# Reading a minibinder's interface with PTS sugar transporter subunit IIA

The target, PTS sugar transporter subunit IIA from Planctomycetia: MIEIFDFIVPEASYSRLDAGSMEEAIGELVGGLTAAGHVPKASAADVTSAFIRREQLGSTAIGGGYAVPHVKHPAITKLVGAIGYSPDGIDFRALDGELVNMVILLISPPNQPGDHLRALERISRFFRGQTD

The starting 94-residue minibinder: NLAKEELKLLKDRVDKLANFPANSPKFKKLAIAARLFSIAANDLIRELEELEEEEEEEEEEEEEEEIEEEIEELMEMMMEIIEEIMEELERQNQ

A model of the two together, with the target as the first chain:
């Protein structure tokens, strides 16, 4: 999974999430990206807030226990992401009413058209091709 | 905006297909992928609507053009996923 997505930062991704809430999960993953040098330290709080505001506009839970929180943010110069696992599940306000066990978090620069969509398309191909 | 309205219609179709009551593992994976594109569609629609509320400037017109290009790419992906879902639903009815 991580090796298929060159934009996923391994150092931020293999940890089991301690988070009990959506906000904590986002903060934990952004914190991992910050510690790995992919989010500037001075911007980490603003990036976390941007994710939380985006989730409030509509859940990024897509079913199957997955959510894909994503934002465009000017502090980011290239697309990056992190994956977190929560065995107990986190309430992302999914339309199917299920908890989220796998969080695939993405941040992209606002001035590179197609980067964000291309990442989502590759994630879609992963879901569609898992049984191949 | 014509691109925005076309995307809204396609999103409605994707949403209806993703919520179809089917149980096959292949359908469930297609539905997850479809919901991902539906979420992306909402994001692009919102971005375009936010630009429409601001003063028109040359830089903002360039941003709108970039969003419209993303909309066209997303619609191609959504049409592809619709086709895959329809094929799977037809297979299940046999």
């Amino acid at each position: 999974m991580i090796e298929i997505f060159d934009f996923i930062v391994p150092e931020a991704s293999y940890s089991r999430l301690d988070a009990g809430s959506m906000e904590e999960a986002i903060g934990e993953l952004v914190g991992g990206l910050t510690a790995a040098g992919h989010v500037p330290k001075a911007s980490a709080a603003d990036v976390t807030s941007a994710f939380i505001r985006r989730e409030q506009l509509g859940s990024t839970a897509i079913g199957g226990g997955y959510a894909v929180p994503h934002v465009k943010h000017p502090a980011i110069t290239k697309l990056v992401g992190a994956i977190g696992y929560s065995p107990d599940g986190i309430d992302f306000r999914a339309l199917d009413g299920e908890l989220v066990n796998m969080v695939i978090l993405l941040i992209s620069p606002p001035n590179q058209p197609g980067d964000h969509l291309r990442a989502l398309e590759r994630i879609s191909r992963f879901f569609r091709g898992q049984t191949d | 905006n014509l691109a925005k309205e076309e995307l809204k219609l396609l999103k409605d179709r994707v949403d209806k297909l993703a919520n179809f009551p089917a149980n096959s593992p292949k359908f469930k994976k297609l539905a997850i992928a479809a919901r991902l594109f539906s979420i992306a569609a909402n994001d692009l629609i919102r971005e375009l609507e936010e630009l429409e509320e601001e003063e028109e400037e040359e830089e903002e017109e360039e941003e709108e053009e970039e969003i419209e290009e993303e909309i066209e790419e997303l619609m191609e992906m959504m049409m592809e996923i619709i086709e895959e879902i329809m094929e799977e639903l037809e297979r299940q009815n046999q």

The site combines nonpolar target residues, including Ile62, Leu117 and Phe127, with charged ones such as Arg54, Lys72, Glu121 and Arg128. The binder meets it with its second and third helices.

All structures and outcomes here come from computation, not experiment. Each trial makes two swaps in the incumbent, the best design so far, and is compared with it.

## The Ile62 loop and the surrounding charges

Does changing binder isoleucine 32 to methionine and leucine 74 to isoleucine improve binding? No; predicted binding is about the same, and the incumbent stays. On helix 2, Met32 keeps target Ile62, Gly63 and Phe127 while adding Gly64 and Tyr66. On helix 3, Ile74 still meets target Leu117. Both positions seem to accept a similar nonpolar side chain.

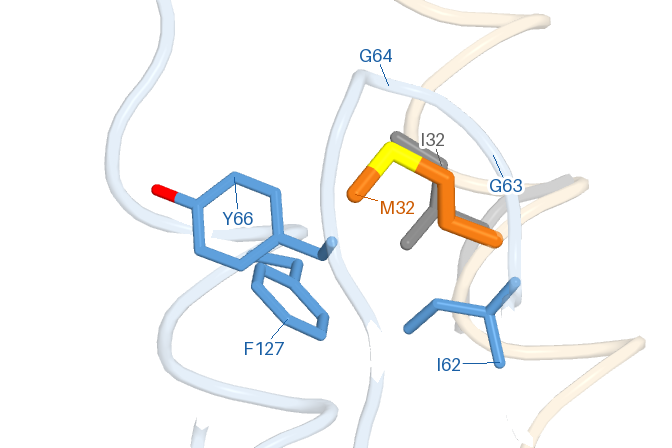
Isoleucine 32 to methionine near target Ile62, Tyr66 and Phe127, with the old side chain gray, the new orange and target residues blue. Here and below, any dashes link polar atoms that lie close in one sampled model; the text counts only contacts that most of the models share.

How does swapping arginine 35 to tyrosine and aspartate 43 to glutamine change affinity? It is predicted to fall sharply. Tyr35 still rests against target Ile62. Gln43 keeps the hydrogen bond to target His70 but, being neutral, loses the salt bridge to Arg54, a plausible part of the cost.

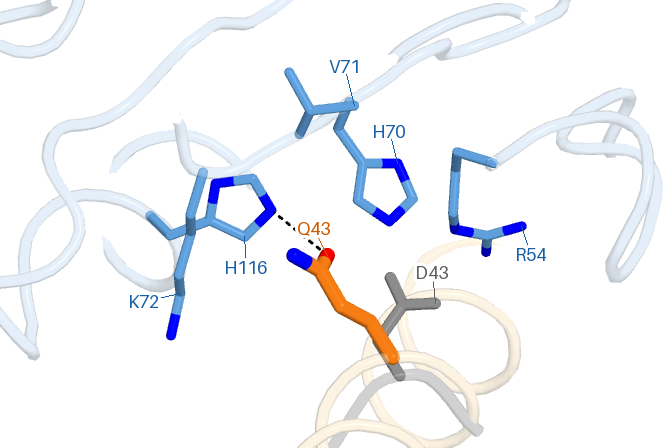
Aspartate 43 to glutamine, with target Arg54 and His70.

Is binding preserved, improved or reduced after glutamate 73 to aspartate and glutamate 80 to lysine? Preserved, by prediction; neither swap is kept. Both acids at binder position 73 only graze target Leu117. Lys80 brings a like charge near target Arg128, apparently tolerable where Glu80 hardly made contact.

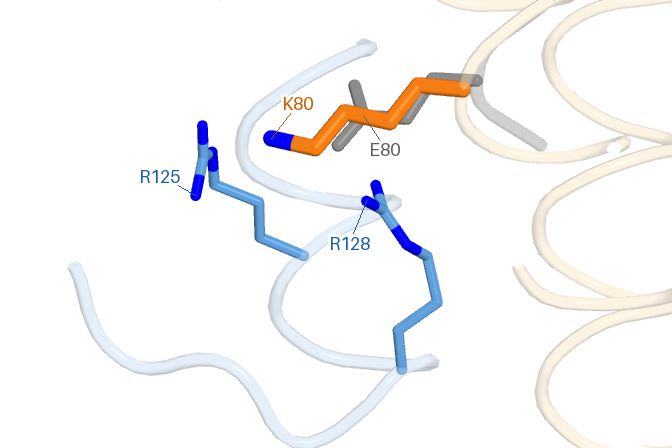
Glutamate 80 to lysine, with target Arg125 and Arg128.

Does the binder gain or lose affinity with leucine 30 to glutamine and glutamate 70 to histidine? Neither; computed affinity is roughly unchanged, and the incumbent stands. Gln30 lets go of target Arg128. His70 loses the salt bridge to target Lys72 but retains Pro113 and the hydrogen bond to Gly114's backbone, suggesting that the lost contacts are dispensable.

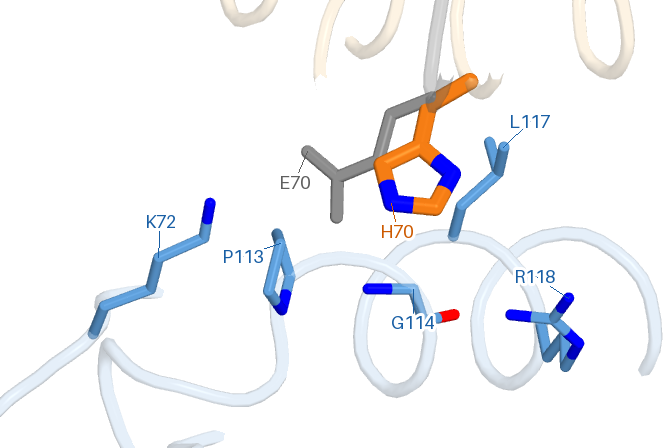
Glutamate 70 to histidine, with target Lys72, Pro113 and Gly114.

What do arginine 35 to lysine and arginine 46 to valine do to binding strength? Predicted strength decreases. Lys35 preserves the charge and the contact with target Ile62. Val46 removes a like charge near target Arg54 but no longer reaches Leu57, so reach may matter more than that repulsion.

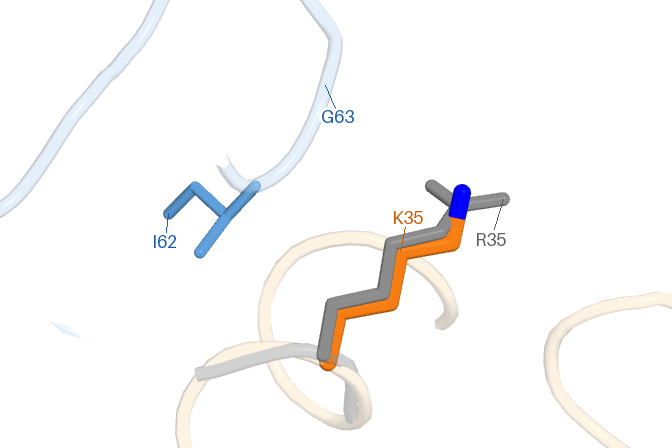
Arginine 35 to lysine, with target Ile62 and Gly63.

## Around Thr60 and the Arg128 helix

Do isoleucine 39 to leucine and isoleucine 81 to phenylalanine improve binding? No, they bring a predicted regression. Leu39 keeps target Thr60 and adds Ile62, while Phe81 stays against target Arg128. Elsewhere, binder Glu73 gains target Leu117 and binder Phe37 loses target Glu121. These contacts do not clearly explain the decline.

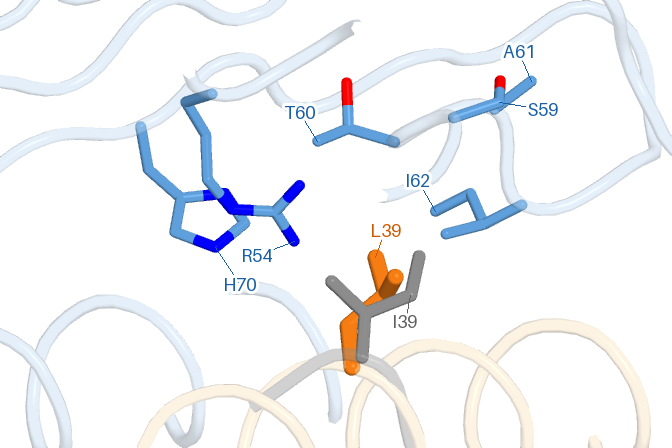
Isoleucine 39 to leucine, with target Thr60 and Ile62.

How does affinity respond to alanine 33 to glutamine and methionine 77 to aspartate? It is expected to drop. Gln33 adds hydrogen bonds to target Ser124 and Arg128, which alanine already touched. Asp77 gives up packing against target Leu117 and Glu121 and sets a negative charge beside the latter, which may outweigh the new bonds.

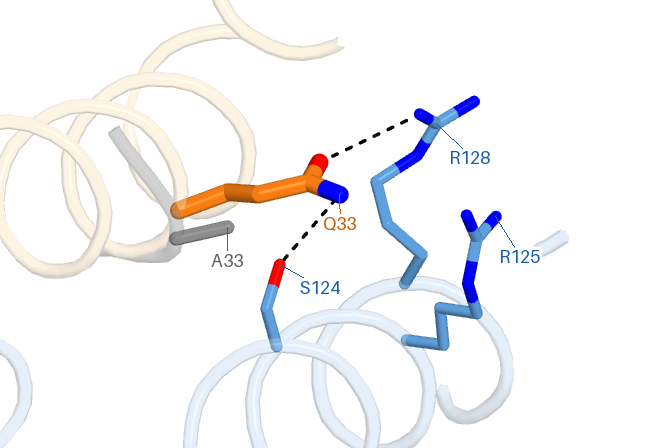
Alanine 33 to glutamine, with target Ser124 and Arg128.

Is binding preserved, improved or reduced following lysine 29 to arginine and isoleucine 81 to asparagine? Greatly reduced, in the prediction. Binder position 29 moves from target Thr131 to Phe127, bonding to its backbone. Asn81 adds a hydrogen bond to target Arg128, but a small polar group may cover that arginine's hydrocarbon stem less well than isoleucine.

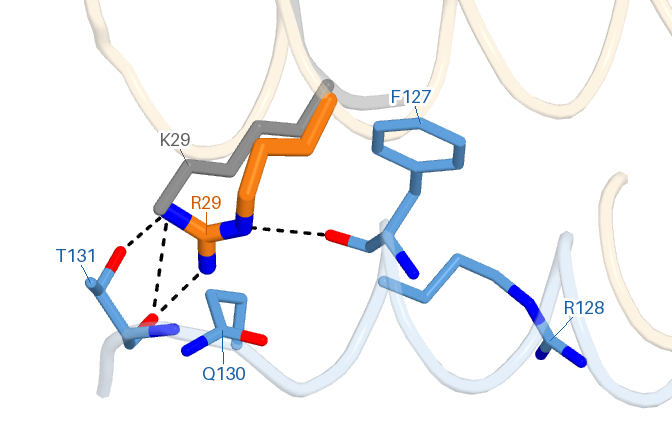
Lysine 29 to arginine, with target Phe127 and Thr131.

Is affinity gained or lost with arginine 46 to alanine and isoleucine 81 to methionine? The variant loses predicted affinity. Ala46 is too short for target Leu57, as valine was. Met81 still touches target Arg128, though with a different shape, so either swap could contribute.

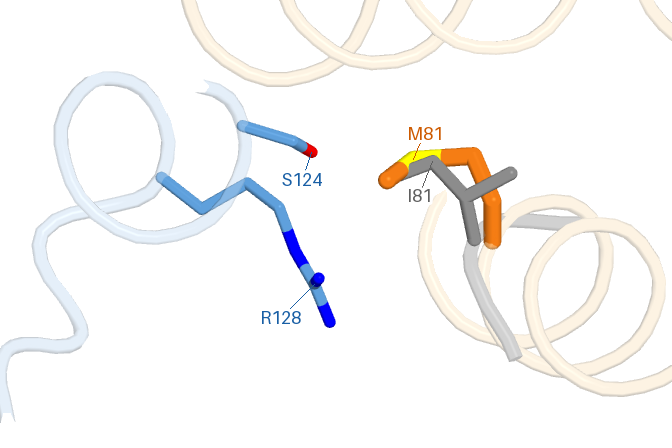
Isoleucine 81 to methionine, with target Ser124 and Arg128.

What is the impact of phenylalanine 37 to arginine and isoleucine 39 to tryptophan? Computed binding strength decreases steeply. In the incumbent, Phe37 lies against target Glu121 and Ser124, and Ile39 against target Thr60. The variant cannot be placed reliably, so any crowding from the larger side chains is conjecture.

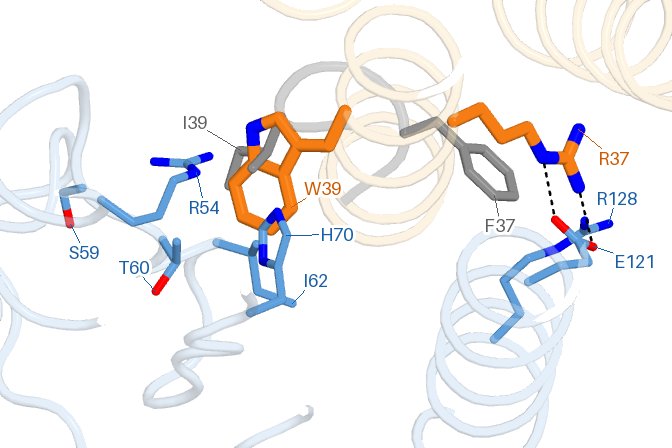
Phenylalanine 37 to arginine and isoleucine 39 to tryptophan, with target Thr60, Ile62 and Glu121.

Do glutamate 80 to isoleucine and glutamate 84 to glutamine improve binding? No; modelled binding is about level, and neither is carried forward. Binder position 80 still only brushes target Arg128. Gln84 replaces the salt bridge to that arginine with a hydrogen bond, which appears sufficient.

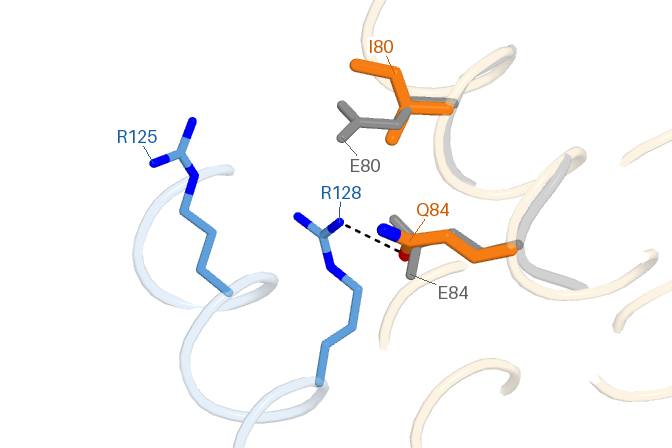
Glutamate 80 to isoleucine and glutamate 84 to glutamine, with target Arg125 and Arg128.

How do arginine 46 to lysine and glutamate 84 to tyrosine change affinity? They lower it in the prediction. Lys46 scarcely reaches target Leu57, and Tyr84 trades the salt bridge with target Arg128 for packing. Binder Glu70 also loses its bridge to target Lys72, leaving several possible causes.

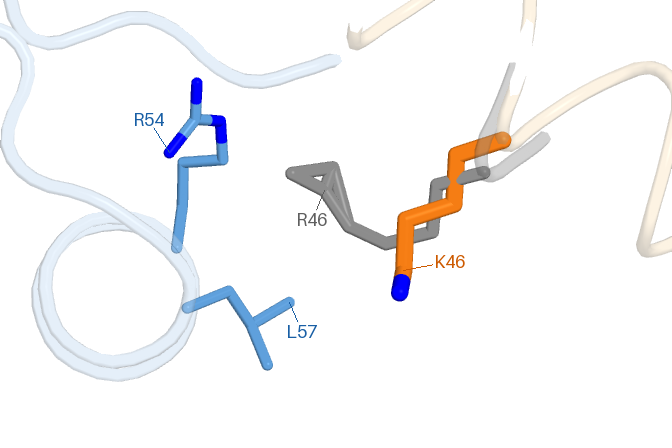
Arginine 46 to lysine, with target Arg54 and Leu57.

Do leucine 30 to glutamine and arginine 35 to isoleucine preserve, improve or reduce binding? Predicted binding is much reduced. Gln30 largely withdraws from target Arg128, Ile35 still meets target Ile62, and binder Lys29 loses target Thr131. Gln30 was tolerated earlier, so suspicion falls on removing Arg35, although its contacts offer no clear reason.

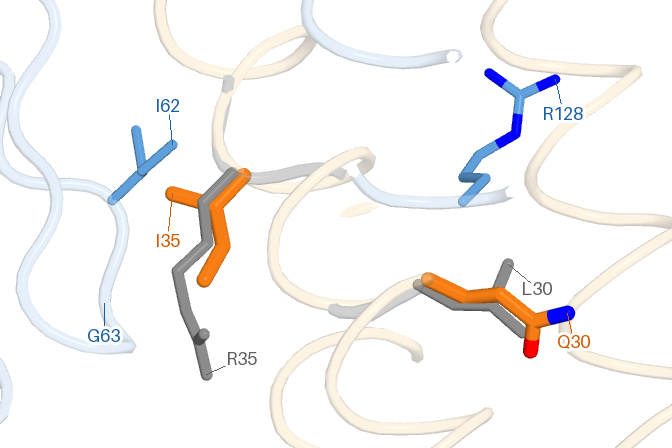
Leucine 30 to glutamine and arginine 35 to isoleucine, with target Ile62 and Arg128.

## Leu117, the target's tail and the His70 strand

Does the binder gain or lose affinity with glutamate 73 to methionine and methionine 77 to phenylalanine? It gains predicted affinity and becomes the incumbent. Where Glu73 only skimmed target Leu117, Met73 lies against Gly114, Leu117 and Arg118. Phe77 keeps target Leu117 and Glu121. Fuller nonpolar cover of that leucine may explain the gain, which belongs to the pair.

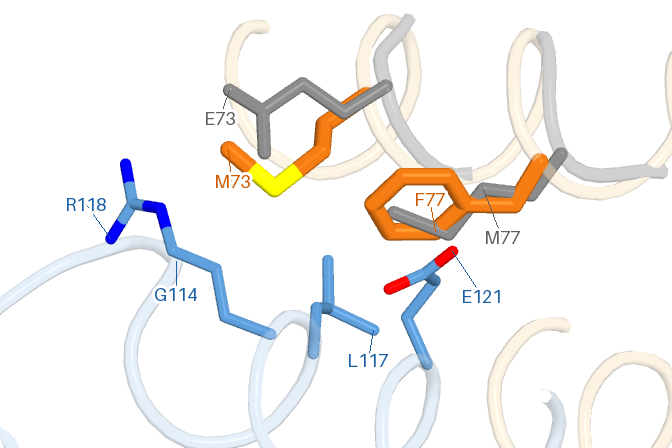
Glutamate 73 to methionine and methionine 77 to phenylalanine, with target Gly114, Leu117, Arg118 and Glu121.

What do lysine 29 to arginine and phenylalanine 37 to leucine do to binding strength? Modelled strength increases, and both swaps join the incumbent. Lys29 was touching target Gln130; Arg29 also bonds to its backbone and forms a salt bridge with target Asp132. Leu37 keeps target Ser124 but releases Glu121, and binder Ala33 gains a backbone hydrogen bond to that serine. The new polar links may help, but Arg29 also appeared in a large loss, so context seems to matter.

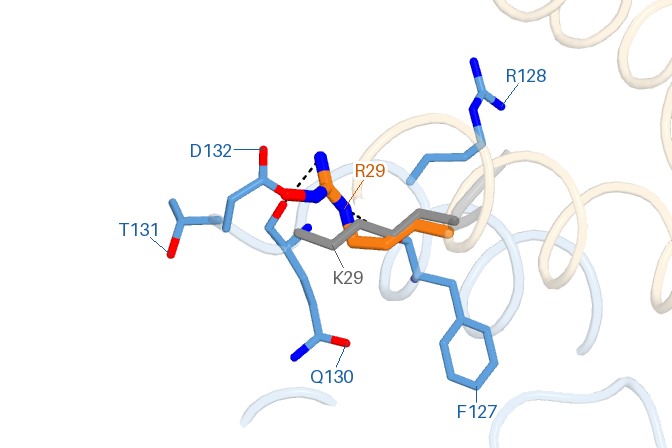
Lysine 29 to arginine, with target Gln130 and Asp132.

Do glutamate 70 to glutamine and glutamate 84 to glutamine improve binding? No; predicted binding hardly moves, so the incumbent remains. Salt bridges to target Lys72 and Arg128 become hydrogen bonds, and Gln84 also bonds to target Gln130. Binder Arg29 leaves target Gln130 and Asp132 for Phe127, suggesting that its salt bridge is not essential either.

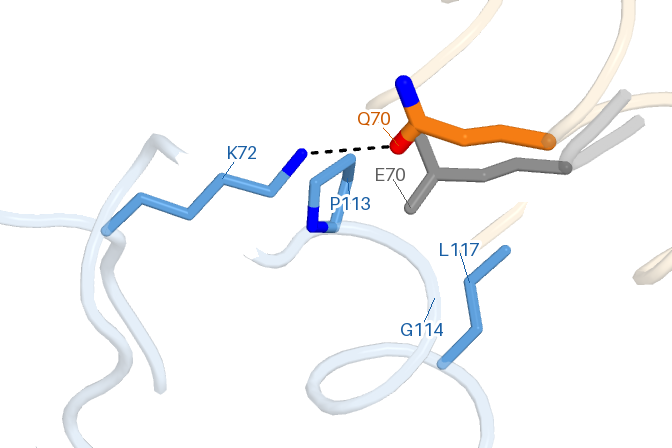
Glutamate 70 to glutamine, with target Lys72, Pro113 and Leu117.

How do arginine 35 to tryptophan and aspartate 43 to tryptophan change affinity? They are predicted to lower it greatly. Trp35 touches target Ile62 and Leu95 but lacks the incumbent's hydrogen bond to the Ile62 backbone. Trp43 spreads over target His70, Val71, Lys72 and His116, forfeiting the Arg54 salt bridge and His70 hydrogen bond. Bulk apparently cannot replace these polar links.

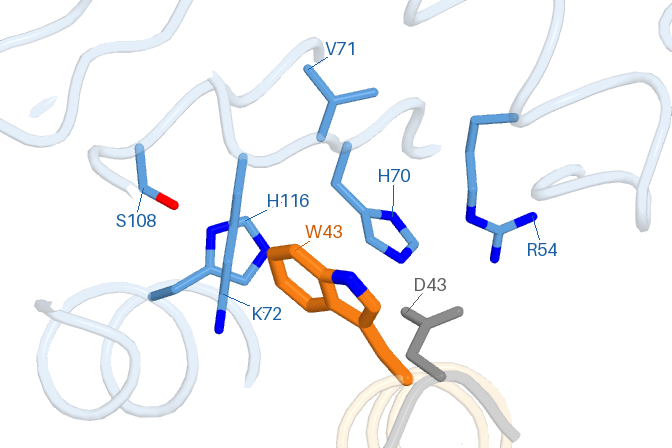
Aspartate 43 to tryptophan, with target Arg54, His70, Lys72 and His116.

## The whole interface

The best design overall combines lysine 29 to arginine, phenylalanine 37 to leucine, glutamate 73 to methionine and methionine 77 to phenylalanine. It is predicted to bind far better than the start, with a confidently modelled interface.

Its sequence: NLAKEELKLLKDRVDKLANFPANSPKFKRLAIAARLLSIAANDLIRELEELEEEEEEEEEEEEEEEIEEEIEMLMEFMMEIIEEIMEELERQNQ

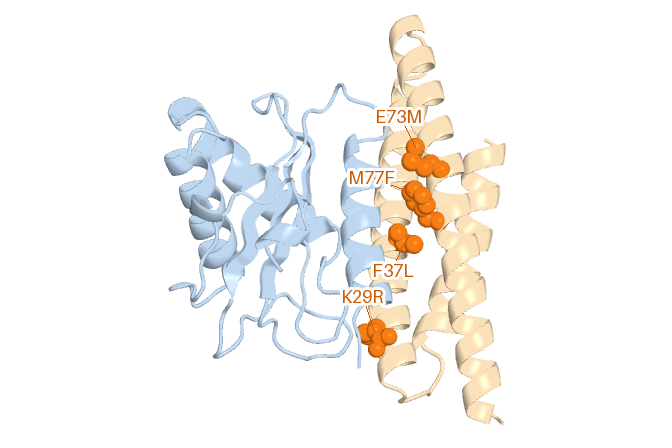
The final complex, with the target pale blue, the binder pale orange and the changed side chains as orange spheres.

The predictions favor a nonpolar center. On binder helix 3, that means Met73 and Phe77 together, joining Leu74 over target Leu117. On helix 2, Ile32 and the unvaried Leu36 cover target Ile62, while Ala33 and Leu37 meet target Ser124. Leu37 is favored in combination with Arg29, which reaches the target's tail.

They also favor keeping binder Arg35 at target Ile62, Ile39 at Thr60, Asp43 at Arg54 and His70, the long Arg46 at Leu57, and Ile81 at Arg128. Every trial replacing one of these fares worse, though paired swaps leave individual blame uncertain. Binder positions 30 and 80 look more permissive, and 70 and 84 accept neutral hydrogen-bonding groups. The predictions argue against an acid facing target Glu121, shorter side chains at binder position 46, and bulky aromatics at 35, 39, 43 or 81.